The binder, a nanobody, covers a surface of helix, strand and loop on a DUF1893 domain-containing protein from Chloroflexota, where hydrophobic side chains lie among charged ones.

Target: MYTDMFSAFLASDDTLRIYQDETLIFSSQKDQLLPLLEYITDYGSEQQPVTLFDKIMGNAAALLAIKATCREVYSPLGSELAIKTLEKFGIEYHLTEIVPYIQRPDGKGMCPMEKLSIGKEPEEFYQEIKTRIEANKK

Starting binder: QLQLVESGGGLVQAGGSLRLSCTASGSSLGLGWFRQGPGKEREFVAVIFWMSGTTYYVDSVKGRFTISRDNAKNTLYLQMNSLKSEDTAVYYCAALRLQAGKVRNYWGKGTRVTVSS

Numbering runs sequentially along each chain, without an antibody scheme. Every structure and outcome here is a computed estimate, presumably reasonable but never measured.

Q: Binder Leu29 rests against target Pro76, Leu77 and Glu97, while Gly53 grazes target Glu97 and Leu96 grazes target Leu10. How would isoleucine in place of Leu29, leucine in place of Gly53 and aspartate in place of Leu96 affect binding?

A: They are predicted to weaken it greatly. No reliable pose emerges, and no single change can be blamed.

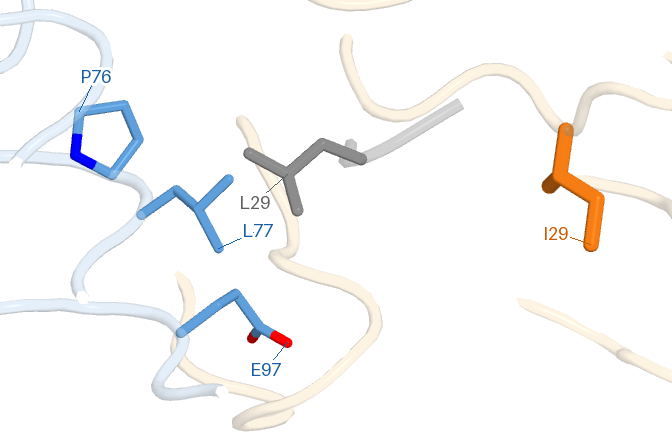
Isoleucine (new, orange) in place of Leu29 (old, gray), overlaid on the earlier pose beside target Pro76, Leu77 and Glu97 (blue). Each close-up shows one of several predicted models, with close polar atoms joined by dashes; the description keeps to bonds found in a majority of the models.

Q: Binder Ser52 hydrogen-bonds to target Glu97 through both backbone and side chain. Would a variant with lysine in place of Ser52 outcompete the starting design?

A: Plausibly not; they are predicted to be evenly matched, so serine stays. Lysine keeps the backbone bond and lies against Glu97. Elsewhere, binder Arg104 gains a salt bridge to target Asp31 while binder Leu29 loses packing, so the effects may cancel.

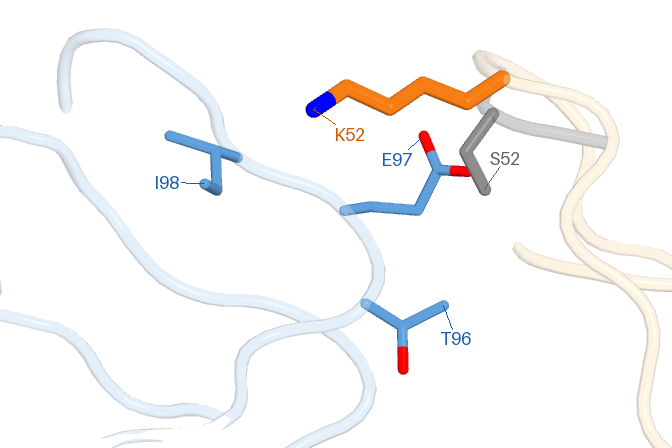
Lysine in place of Ser52, near target Thr96, Glu97 and Ile98.

Q: Binder Leu29 touches target Pro76, Leu77 and Glu97, Trp50 brushes target Glu97, and Gln99 brushes target Ile56 and Pro105. A colleague expects poorer binding with arginine in place of Leu29, leucine in place of Trp50 and tryptophan in place of Gln99. Do you agree?

A: No, predicted binding is stronger, and all three carry forward. Trp99 settles on target Pro105, Arg29 keeps target Leu77, and Leu50 makes no lasting contact. An aromatic ring against proline may outweigh the backbone bonds lost to target Glu97, though no change is tested alone.

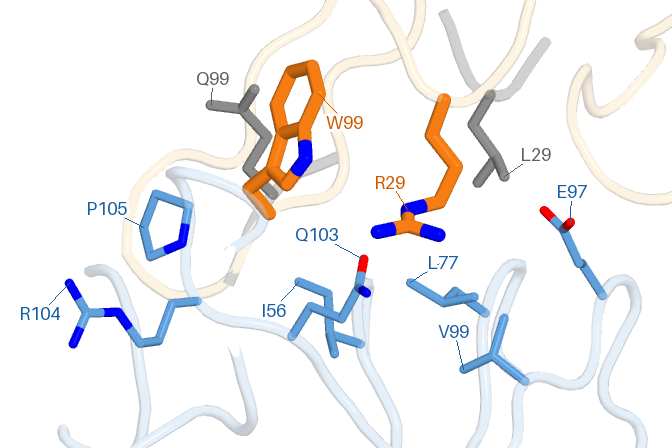
Arginine in place of Leu29 and tryptophan in place of Gln99, near target Leu77 and Pro105.

Q: Binder Leu98 nestles among target Lys55, Ile56, Pro76 and Leu77, and Val103 meets target Thr15, Lys55 and Ile56. Do glycine in place of Leu98 and glutamate in place of Val103 improve or spoil binding?

A: They are predicted to spoil it relative to the best design so far. Gly98 hardly reaches the target, probably leaving a hydrophobic patch uncovered. Glu103 hydrogen-bonds to the backbone of target Gln32 but brings its negative charge close to target Asp31.

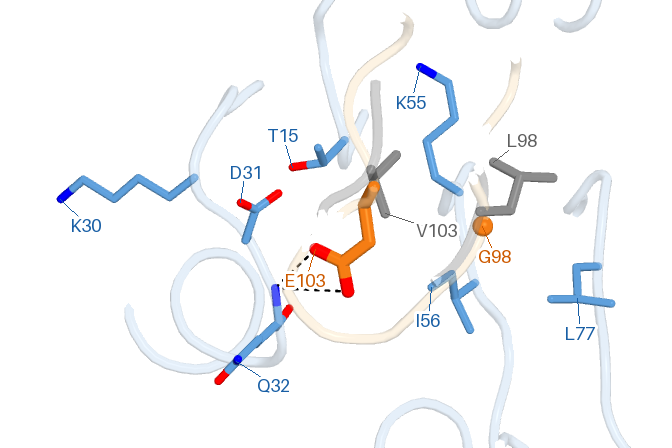
Glycine in place of Leu98 and glutamate in place of Val103, near target Asp31, Gln32 and Ile56.

Q: Binder Leu98 covers that same patch, and Ala100 touches target Cys111. Would valine in place of Leu98 and tyrosine in place of Ala100 loosen the binder's hold?

A: Yes, the modelled hold loosens sharply, with no dependable pose. Valine may be too short, or tyrosine too bulky.

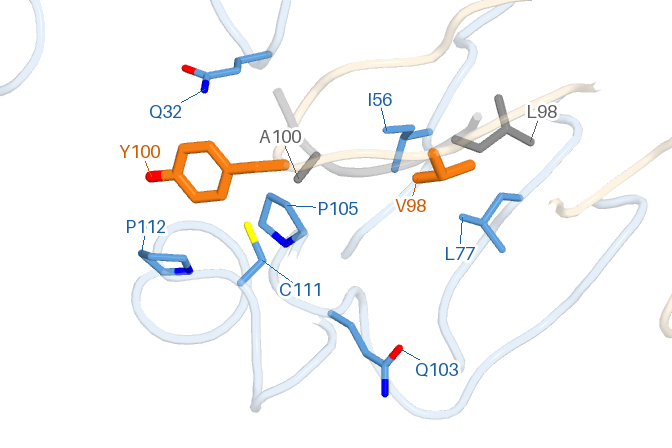
Valine in place of Leu98 and tyrosine in place of Ala100, near target Ile56, Leu77 and Cys111.

Q: How would glycine in place of Leu98 alone, removing the side chain that meets target Lys55, Ile56, Pro76 and Leu77, alter the interaction?

A: It is predicted to weaken it severely, and the binder cannot be placed reliably. Leucine likely anchors its loop, which glycine may also make floppier. The milder loss alongside binder Glu103 suggests that glutamate partly compensates.

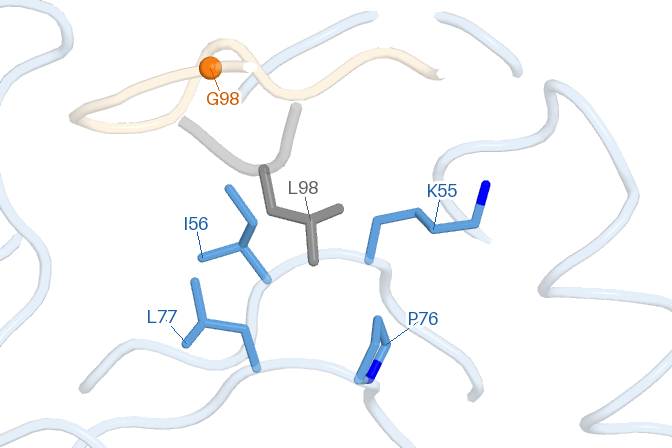
Glycine in place of Leu98, overlaid on the earlier pose beside target Lys55, Ile56, Pro76 and Leu77.

Q: Binder Gly101 skims target Asp31 and Gln32, and Lys102 skims the same aspartate. Would leucine in place of Gly101 and tyrosine in place of Lys102 beat the best design so far?

A: No, this variant is expected to lose badly. Two large side chains may crowd the loop, but there is no trustworthy pose to show it.

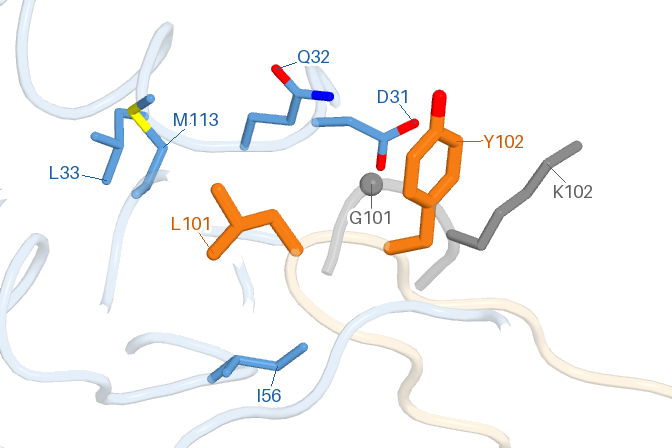
Leucine in place of Gly101 and tyrosine in place of Lys102, near target Asp31 and Gln32.

Q: Binder Phe49 lies on target Pro76, Thr96 and Glu97, and Ser52 hydrogen-bonds to that glutamate. Is it true that tyrosine in place of Phe49 and arginine in place of Ser52 give poorer binding?

A: Yes, computed binding is far poorer, and the pose is uncertain. Since lysine is tolerated at 52 in the starting design, suspicion leans toward tyrosine's added hydroxyl, though arginine is not cleared.

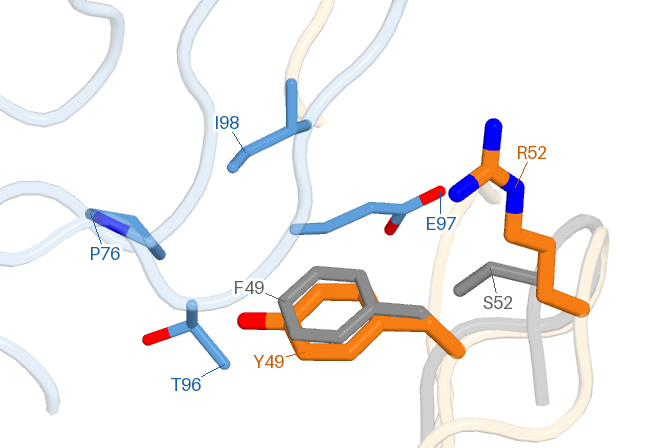
Tyrosine in place of Phe49 and arginine in place of Ser52, near target Pro76, Thr96 and Glu97.

Q: Binder Leu98 covers the patch around target Ile56, and Ala100 meets target Cys111. Do aspartate in place of Leu98 and methionine in place of Ala100 help or harm binding?

A: They are predicted to harm it greatly, leaving no credible pose. Burying a charge against hydrophobic residues is probably costly, and methionine may add crowding.

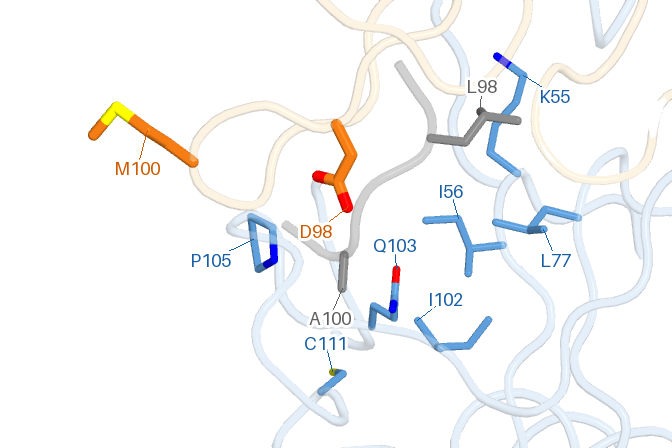
Aspartate in place of Leu98 and methionine in place of Ala100, overlaid on the earlier pose beside target Ile56, Leu77 and Cys111.

Q: Binder Phe49 contacts target Pro76, Thr96 and Glu97, and Val103 contacts target Thr15, Lys55 and Ile56. Would tyrosine in place of Phe49 and histidine in place of Val103 loosen the grip?

A: Yes, the predicted grip is much looser, with no settled pose. Tyrosine at 49 is again suspect, but histidine may also fit valine's space poorly.

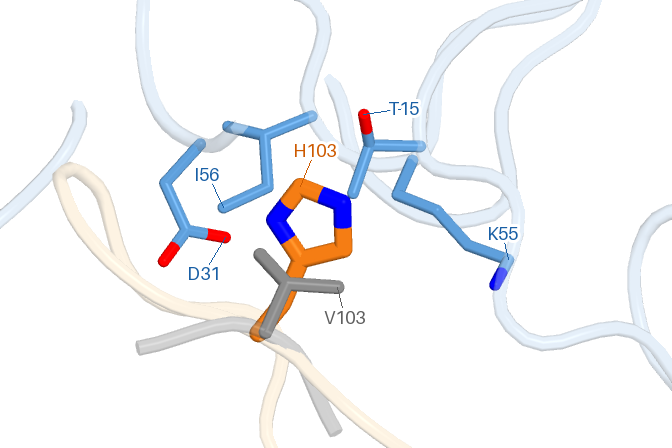
Histidine in place of Val103, near target Thr15, Lys55 and Ile56.

Q: Binder Arg29 leans on target Leu77, and Met51 just reaches target Glu97. What would phenylalanine in place of Arg29 and serine in place of Met51 do to the interaction?

A: They are expected to weaken it greatly. Without a reliable pose, contacts cannot explain why.

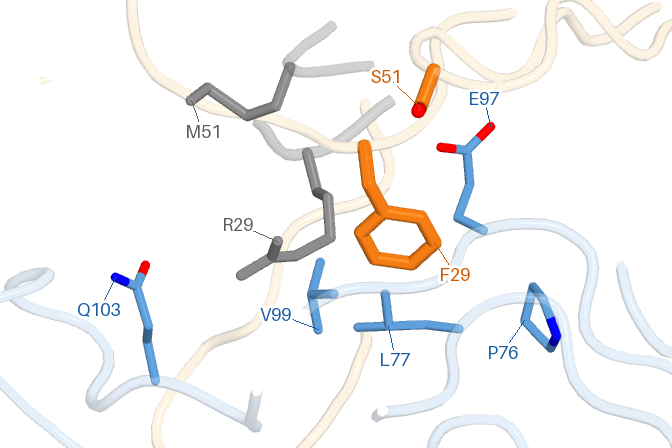
Phenylalanine in place of Arg29 and serine in place of Met51, near target Leu77 and Glu97.

Q: Binder Met51 grazes target Glu97, and Thr54 rests on target Thr96. Would a variant with serine in place of Met51 and asparagine in place of Thr54 outcompete the best design so far?

A: Yes, it is predicted to, and both changes are kept. Asn54 hydrogen-bonds to target Glu97, while Ser51 has no stable contact. An amide donating to a carboxylate may explain the gain, though the changes are not separated. Serine's acceptance here points toward Phe29 as the previous trial's problem.

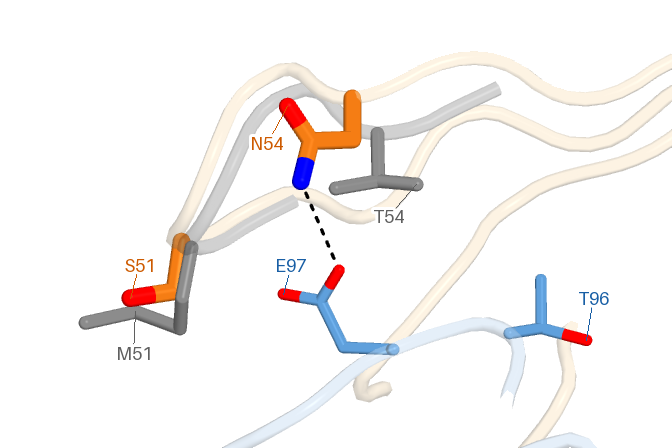
Serine in place of Met51 and asparagine in place of Thr54, near target Thr96 and Glu97.

Q: Binder Gly101 lightly touches target Asp31 and Gln32. A colleague thinks glutamine in place of Gly101 weakens binding. Does it?

A: No, modelled binding strengthens, and glutamine is kept. It adds light contacts with target Pro105, Cys111 and Pro112. Elsewhere, binder Arg42, Tyr56 and Leu98 gain packing on target Ala11, Glu97 and Ile56 respectively, so the benefit may come from better overall seating.

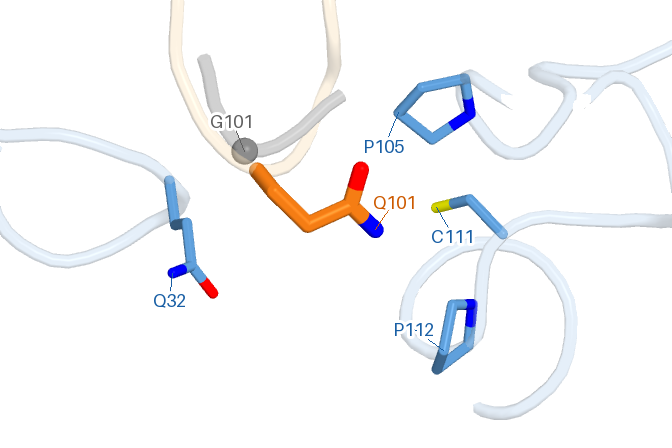
Glutamine in place of Gly101, near target Gln32, Pro105, Cys111 and Pro112.

Q: Binder Trp99 lies on target Pro105, and Ala100 on target Cys111. Do glutamine in place of Trp99 and aspartate in place of Ala100 improve or spoil binding?

A: They spoil predicted binding badly. Both new residues only brush the target, suggesting that these polar side chains cannot replace the nonpolar packing.

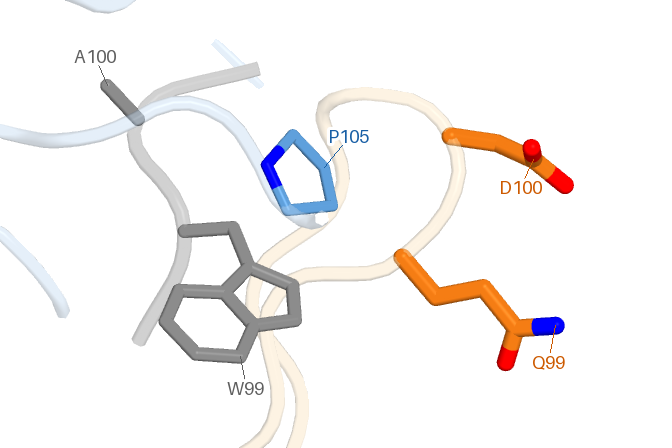
Glutamine in place of Trp99 and aspartate in place of Ala100, near target Pro105, with the old binder overlaid on the new pose.

Q: Binder Asn54 bonds to target Glu97, Trp99 covers target Pro105, and Gln101 skims that proline and its surroundings. Would serine in place of Asn54, glycine in place of Trp99 and serine in place of Gln101 loosen the hold?

A: Yes, the computed hold is far looser. All three smaller residues make only glancing contact. The lost hydrogen bond and ring packing likely outweigh a new salt bridge from binder Arg29 to target Glu97.

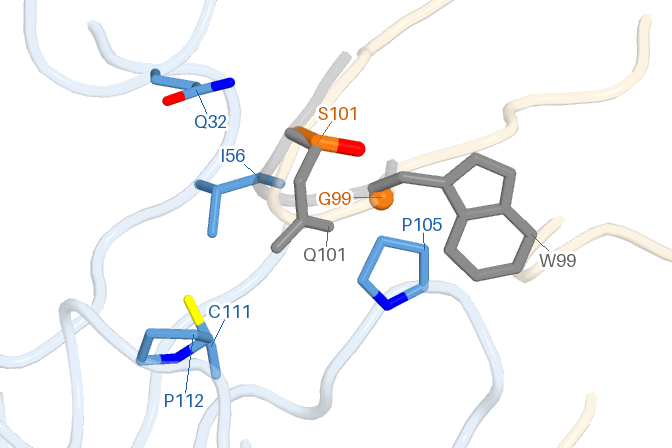
Glycine in place of Trp99 and serine in place of Gln101, near target Gln32, Ile56 and Pro105.

Q: Binder Asn54 bonds to target Glu97, and Val103 sits against target Lys55 and Ile56. How would isoleucine in place of both Asn54 and Val103 affect the interaction?

A: It is predicted to become much weaker. Ile103 keeps valine's contacts, adding target Thr15 and a backbone bond to target Asp31, but Ile54 merely grazes target Thr96. Losing the Glu97 bond is a plausible cause, along with binder Phe44 losing its contacts with target Tyr2 and Ser7.

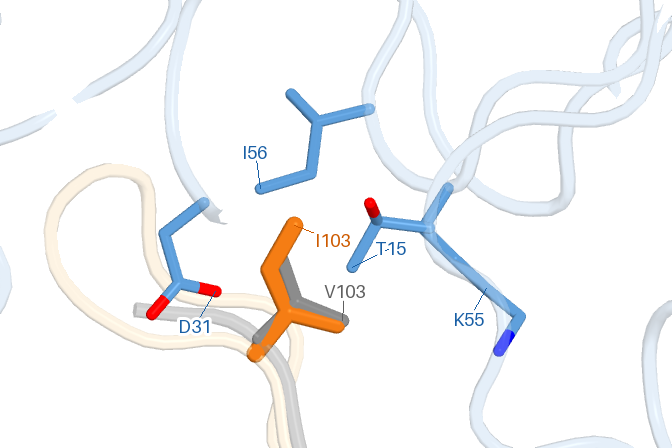
Isoleucine in place of Val103, near target Thr15, Asp31, Lys55 and Ile56.

The best design overall carries the changes to Arg29, Leu50, Ser51, Asn54, Trp99 and Gln101. It is predicted to bind far better than the starting design, with a confidently modelled interface.

Final binder: QLQLVESGGGLVQAGGSLRLSCTASGSSRGLGWFRQGPGKEREFVAVIFLSSGNTYYVDSVKGRFTISRDNAKNTLYLQMNSLKSEDTAVYYCAALRLWAQKVRNYWGKGTRVTVSS

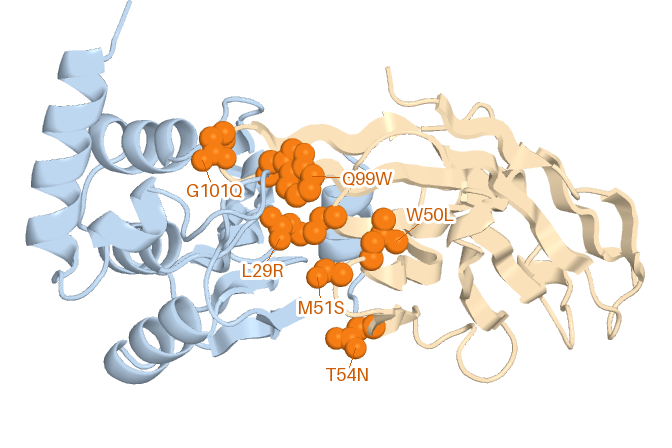
The whole final complex, with the target pale blue, the binder pale orange and the changed side chains as orange spheres.

The predictions favor a binder with leucine at 98 to cover target Lys55, Ile56, Pro76 and Leu77, and glutamine at 101 near target Pro105. Single changes support both. Grouped changes suggest tryptophan at 99 against target Pro105, a small nonpolar residue at 100 against target Cys111, phenylalanine at 49, and asparagine at 54 to join binder Ser52 and Tyr56 in hydrogen-bonding to target Glu97. Binder Phe34 and Phe44, never varied, cover the target helix around Leu10.

The predictions disfavor removing the side chain at 98 and, less certainly, valine or aspartate there, bulk or charge at 100, tyrosine at 49, phenylalanine at 29, and giving up the ring at 99 or the amide at 54.